Q: The target is the preprotein translocase subunit TatC from Thiomicrospira, possibly just one domain of it.

Target sequence: MHKVNLIGLKCPMPLIKFKKFLAENPDLLDLEVHVDDPGAIKDFPVFCKRLGFSFEVAAIEPHIIIKINK

Starting nanobody, numbered sequentially like the target: QVQLVESGGGLAQAGGSLRLSCAASGRTFSIDVMAWFRQPPGKEREFVAAGFSGSGATYYADSVKGRFTISRDNAKNTVYLQMNSLKPEDTAVYYCAAQRRFRGVRAGYYEYWGQGTQVTVSS

In silico complex, binder last:
């Protein structure tokens, strides 16, 4: 499980940075996204569904944690 | 305006099941999240489960995870809470709540509330 720290970023930057991270790390399959922008609760699951990734919302407080499996 | 009406509460035995419904009416198109809260006797209202629009993502309080399932029927604008493996500590008034723009799970973030439905679980 590789942690991706996106805390402090606001829409649209969390997903932009995450997409760049994925492109730079194609071999990482299990990711844990940490983000505090509330919009991520909708943005990341929608992105995952479009790409066929599975996901779980693991936490909401104190910040959002989404576990993603490519 | 959004109006929320809960139903399906009642008496259950420990280990039993109940299904709660929350019918939403009015300007429901831009609601980010619908959630269930509960207020046990003599305690503060607590978060139970949330369902998010779009992706269908869900989130559960640890105390109910694996036992309760939130689901949604978009055609009926209705959210359900399937409660399995009920325990006496699940006894509470259950409230349906909604946020137009998601800000978090704390009760103070929710703009719309139902009147509640009583769930009583006996041993």
């Amino acid at each position: 499980m590789h942690k991706v720290n996106l805390i402090g970023l606001k829409c649209p930057m969390p997903l932009i940075k995450f997409k760049k991270f994925l492109a730079e790390n194609p071999d990482l399959l299990d990711l844990e996204v940490h983000v505090d922008d509330p919009g991520a609760i909708k943005d990341f699951p929608v992105f995952c569904k479009r790409l066929g990734f599975s996901f779980e919302v693991a936490a909401i407080e104190p910040h959002i944690i989404i576990k993603i499996n490519k | 305006q959004v109006q929320l009406v809960e139903s399906g509460g009642g008496l259950a035995q420990a280990g039993g099941s109940l299904r709660l419904s929350c019918a939403a009416s009015g300007r429901t198109f831009s609601i980010d999240v619908m959630a269930w809260f509960r207020q046990p006797p003599g305690k503060e209202r607590e978060f139970v489960a949330a369902g998010f629009s779009g992706s269908g993502a869900t989130y559960y309080a640890d105390s109910v995870k694996g036992r309760f399932t939130i689901s949604r029927d978009n055609a009926k604008n209705t959210v359900y809470l399937q409660m399995n493996s009920l325990k006496p500590e699940d006894t509470a008034v259950y409230y349906c709540a909604a946020q137009r723009r998601f800000r978090g799970v704390r009760a103070g973030y929710y703009e719309y509330w139902g009147q509640g439905t009583q769930v009583t679980v006996s041993s």

A: Every structure and binding outcome here comes from prediction rather than measurement.

Q: What does G56->P in the binder's CDR2 do to predicted affinity?

A: It raises it. Glycine makes no steady contact, whereas proline packs against the target's helical P45, V46 and K49 and strand residue F55. The ring probably fills a mostly nonpolar patch and stiffens the loop. Nearby, the binder's S55 shifts from target P45 and K49 to K42, and its F102 gains target P38. P56 is carried forward.

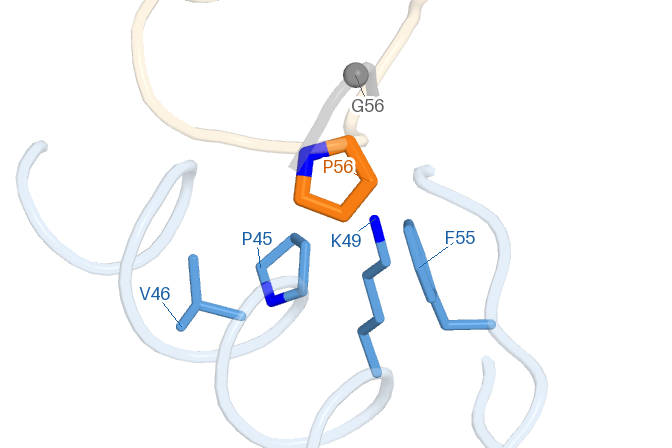
G56->P beside target P45, V46, K49 and F55, with the old side chain gray, the new one orange and target residues blue. These views use one predicted model apiece and draw its polar contacts as dashes; some don't hold up in repeat predictions, and the text doesn't count them.

Q: Give a verdict on A57->V/Y109->W: tighter, looser or the same?

A: Much looser in the model. Binder position 57 still meets target P45, and 109 in CDR3 still only grazes target E61, but the binder's P56 loses three of its partners. Valine may crowd its neighbor away, though the replacements cannot be separated.

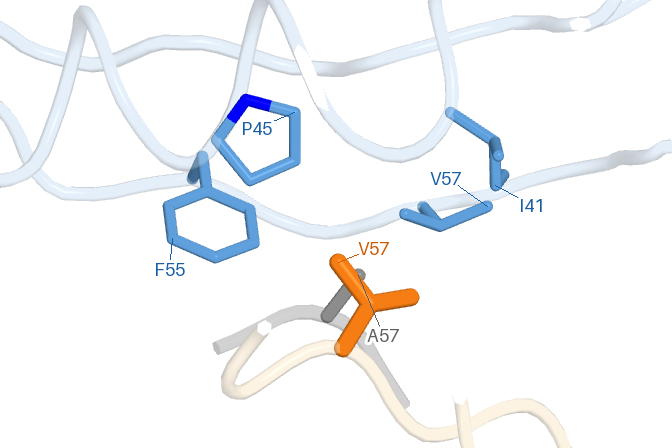
A57->V with target I41, P45, F55 and V57.

Q: Is S55->Q a predicted downgrade from the best design so far?

A: Yes, a large one. Like serine, glutamine hydrogen-bonds to the backbone of target I41 and rests against K42. However, the binder's S53 loses its backbone hydrogen bond to K42, and P56 leaves target V46. The longer side chain seems to displace the loop.

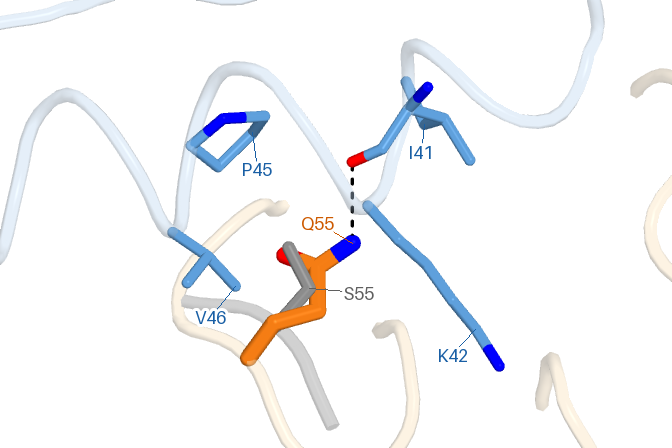
S55->Q with target I41, K42, P45 and V46.

Q: True or false: S55->D would cost the binder some predicted binding.

A: True, a great deal. No reliable binding arrangement emerges. Target K42 might seem to invite an acid, but aspartate normally cannot donate a hydrogen bond to the backbone as serine can.

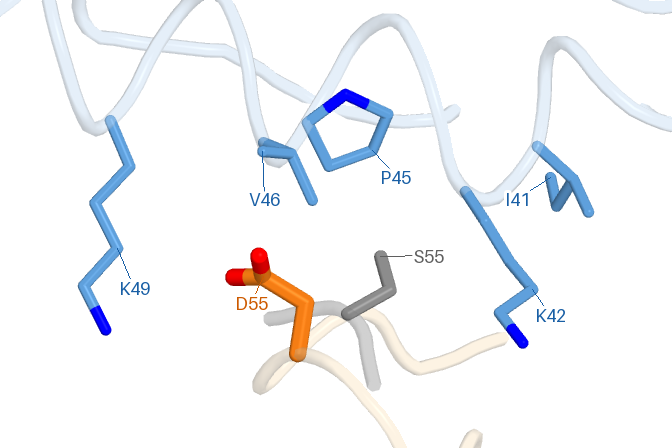
S55->D with target I41, K42, P45, V46 and K49.

Q: How does F52->L in CDR2 affect modelled affinity?

A: It reduces it sharply. Leucine keeps the contact with target I41 and adds K42, but the binder's F102 loses target P38. The aromatic ring may support the surrounding packing in a way leucine cannot.

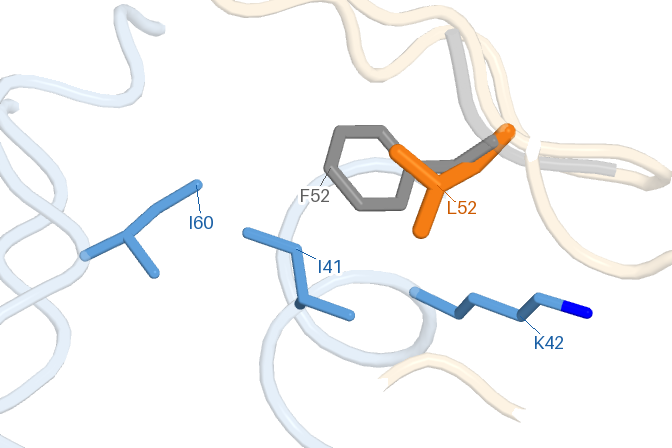
F52->L with target I41, K42 and I60.

Q: Tighter, looser or unchanged with Y59->I?

A: Far looser, by prediction. This CDR2 tyrosine lies across target V57, A59 and I60, along a strand and into a loop. Isoleucine reaches only I60, suggesting that the surface needs a broad ring.

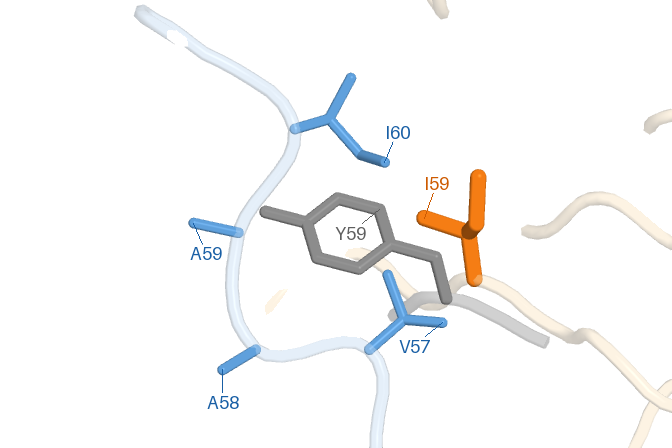
Y59->I with target V57, A58, A59 and I60.

Q: Should S53->I/E111->D count as a downgrade?

A: No, it is a predicted upgrade, and both replacements are carried forward. Binder position 53 in CDR2 keeps its backbone hydrogen bond to target K42, while 111 in CDR3 has no steady contact before or after. The contacts do not explain the gain, and neither replacement can be credited alone.

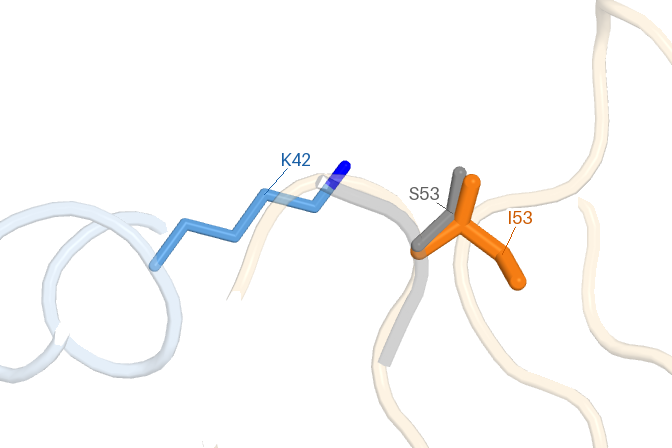
S53->I with target K42.

Q: True or false: Y59->F weakens binding.

A: False; predicted binding is about the same. Phenylalanine covers the same target V57, A59 and I60, so the ring appears to matter more than the hydroxyl. The binder's S55 does lose its hydrogen bond to target I41. With no clear gain, tyrosine stays.

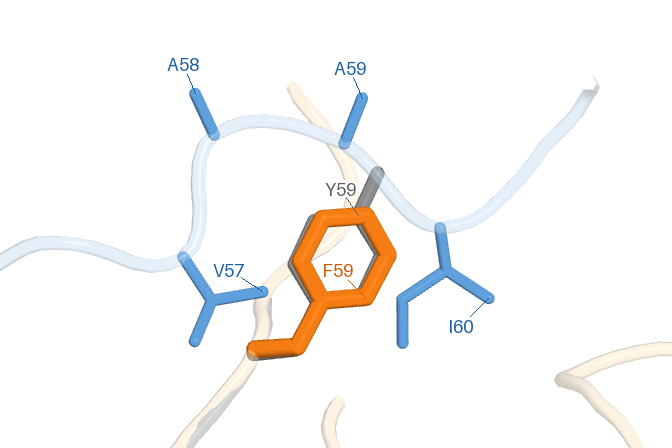
Y59->F with target V57, A58, A59 and I60.

Q: What does D32->Q/F52->M do to computed affinity?

A: It lowers it greatly. Neutral glutamine in CDR1 gives up the salt bridge with target K42. Methionine still touches target I41, but the binder's S55, F102 and R106 each lose a contact. The missing charge, the missing ring or both could be responsible.

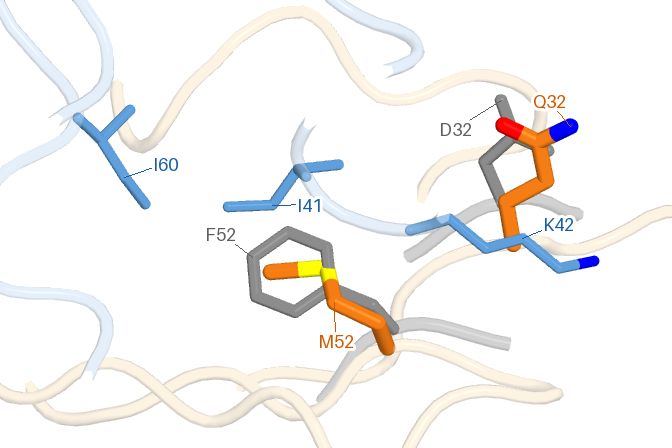
D32->Q/F52->M with target I41, K42 and I60.

Q: Your verdict on S55->R?

A: Predicted binding is much looser, and the model finds no convincing placement. Arginine probably brings too much bulk to serine's spot against the helix, along with a positive charge beside target K42.

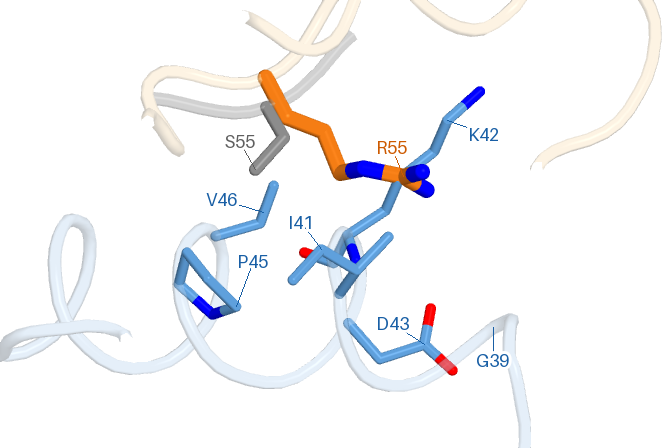
S55->R laid onto the earlier design's pose, with target G39, I41, K42, D43, P45 and V46.

Q: Is D32->E a step down from the best design so far?

A: No, a predicted step up. Glutamate preserves the salt bridge with target K42, and the binder's A57 gains a contact with target I41. The extra methylene may let the charges pair while CDR2 settles more comfortably. E32 is carried forward.

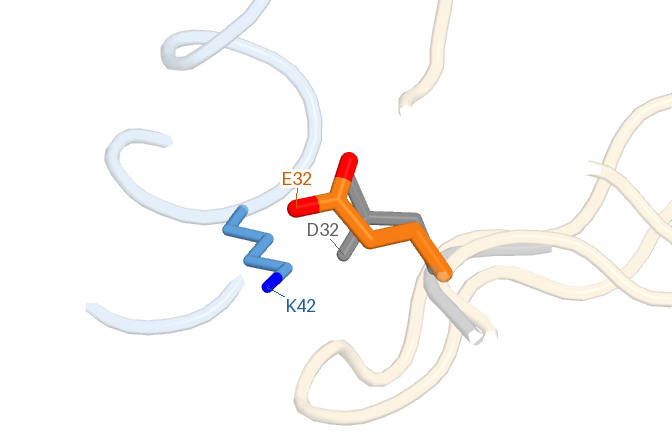
D32->E with target K42.

Q: True or false: S55->L costs binding.

A: True, the predicted loss is large. Leucine still leans on target K42 but cannot make serine's hydrogen bond to I41. The binder's P56 also comes away from target P45, V46 and K49, again suggesting too little room at 55.

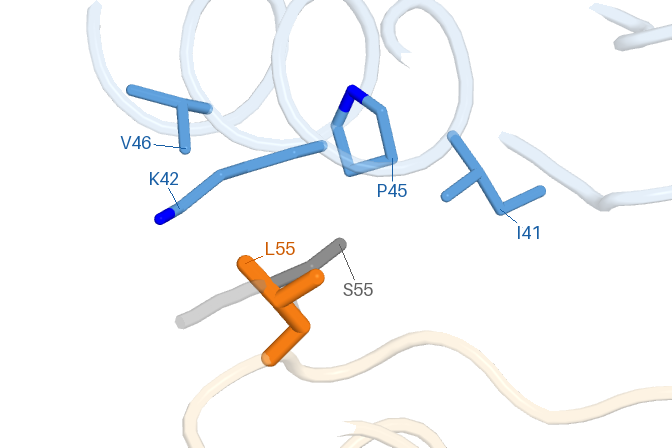
S55->L with target I41, K42, P45 and V46.

Q: What happens to predicted affinity with S55->A/Y59->L?

A: It falls steeply. Alanine keeps target K42 but lacks the hydroxyl that bonds to I41. Leucine retains target V57 and I60 while losing A59. With both changed, this variant cannot show whether alanine alone is tolerated.

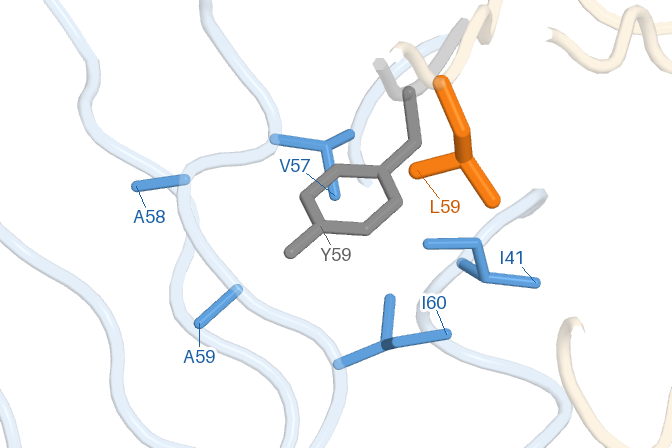
Y59->L with target I41, V57, A58, A59 and I60.

Q: Tighter, looser or the same for A57->Q?

A: Much looser in the prediction, with no trustworthy complex. Alanine's methyl group tucks against target I41 and P45, a spot likely too cramped and nonpolar for glutamine.

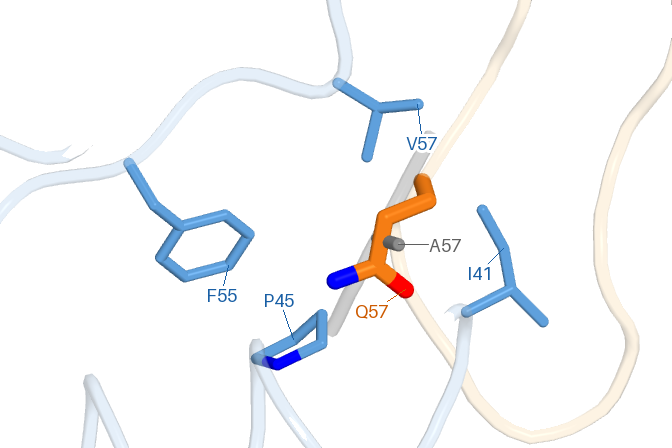
A57->Q with target I41, P45, F55 and V57.

Q: Is Y59->L on its own a downgrade?

A: Yes, a large predicted one. Leucine again misses target A59, while the binder's A57 loses target I41 and its F102 loses P38. New CDR2 contacts with target K42 do not compensate. This replacement is enough to do harm without alanine at 55.

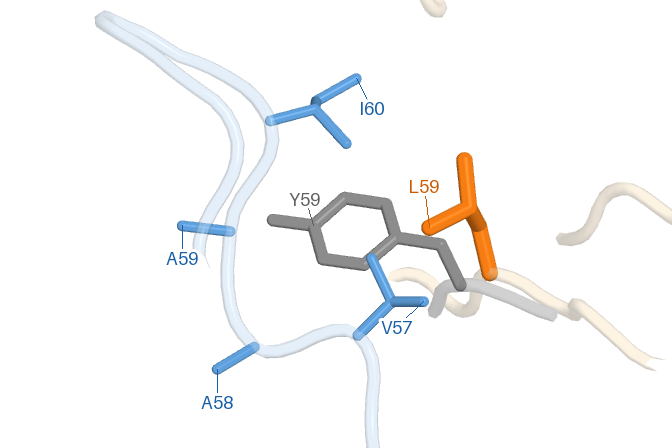
Y59->L with target V57, A58, A59 and I60.

Q: True or false: F52->I gives up some binding.

A: True, and heavily so in the model. Isoleucine still meets target I41, but the binder's A57 no longer does. As with leucine, being hydrophobic seems insufficient without phenylalanine's size and flat shape.

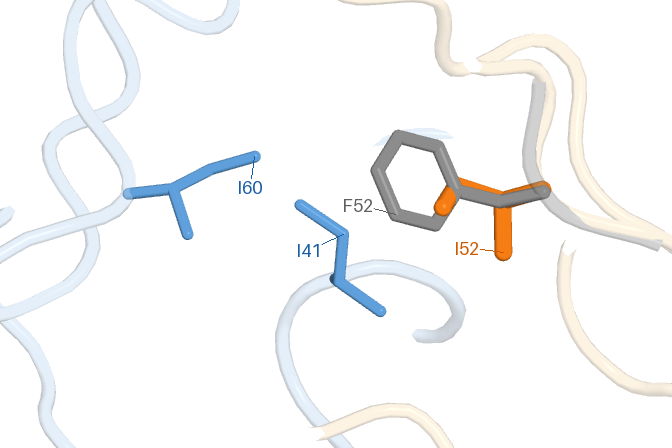
F52->I with target I41 and I60.

Q: What does A57->L do to expected affinity?

A: It reduces it greatly, leaving no dependable docking. Leucine is nonpolar like alanine's partners, target I41 and P45, so size is the likelier problem.

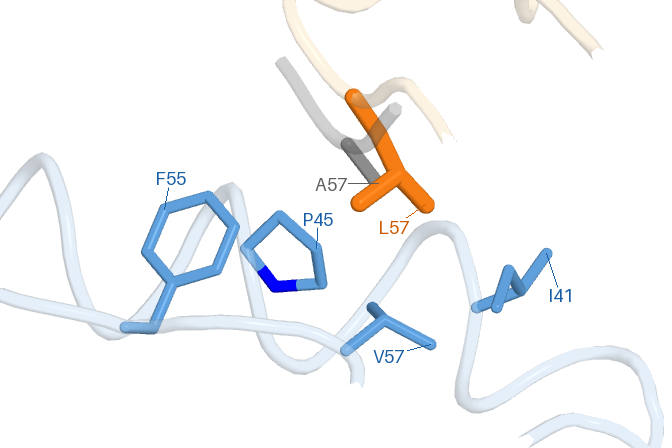
A57->L with target I41, P45, F55 and V57.

Q: And the verdict on S55->I/V105->E?

A: Far looser as computed, with no credible bound structure. Isoleucine removes the hydroxyl that bonds to target I41. In CDR3, glutamate replaces a valine resting on target I60 and may be repelled by neighboring E61. Either replacement could account for the result.

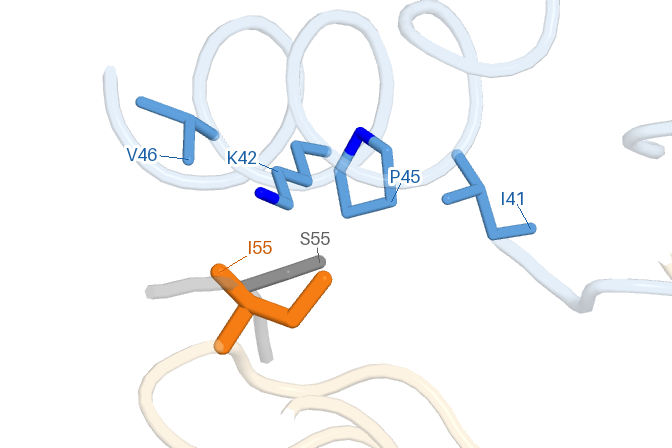
S55->I with target I41, K42, P45 and V46.

Q: Is A57->F a downgrade?

A: Yes, a severe predicted one, and the binder's position becomes uncertain. A ring probably cannot fit where alanine meets target I41 and P45, in keeping with every other enlargement tried here.

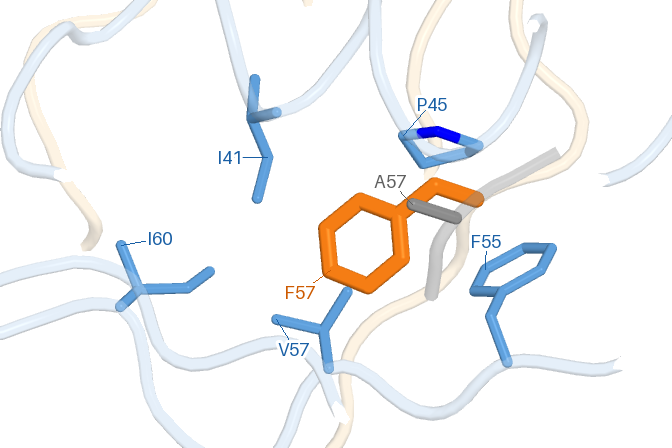
A57->F with target I41, P45, F55, V57 and I60.

Q: Which design comes out best overall?

A: The one carrying D32->E/S53->I/G56->P/E111->D. It is predicted to bind far better than the starting nanobody, with a confidently modelled interface.

Final sequence: QVQLVESGGGLAQAGGSLRLSCAASGRTFSIEVMAWFRQPPGKEREFVAAGFIGSPATYYADSVKGRFTISRDNAKNTVYLQMNSLKPEDTAVYYCAAQRRFRGVRAGYYDYWGQGTQVTVSS

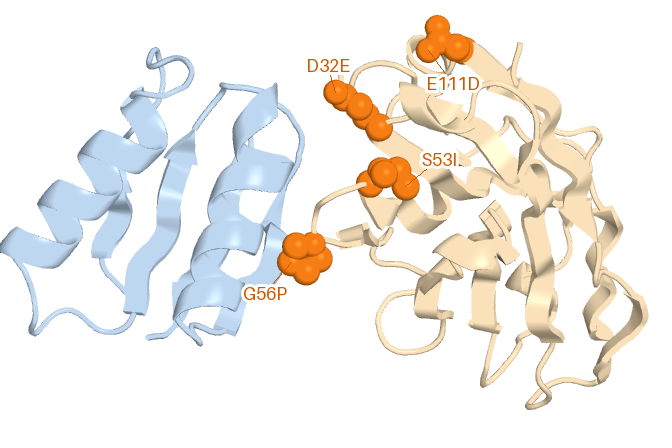
The final complex, with the target pale blue, the binder pale orange and side chains that differ from the start as orange spheres.

Q: What does this target want from a binder?

A: The predictions favor a closely fitted CDR2. That means a small hydrogen-bonding serine at 55 for target I41's backbone, proline at 56 against target P45, V46, K49 and F55, and a compact alanine at 57 against target I41 and P45. Aromatic rings flank these: phenylalanine at 52 on target I41, and tyrosine or phenylalanine at 59 across target V57, A59 and I60.

An acid at binder position 32, preferably glutamate, pairs with target K42. In CDR3, F102 covers target P38, I41 and I60, and V105 adds to the cover on I60. The binder's R106 and framework K65 form salt bridges with target E61 and E56, respectively, although none of these four binder positions is varied alone.

The predictions argue against bulk or charge at 55, anything larger than alanine at 57, and aliphatic substitutes for the rings at 52 and 59.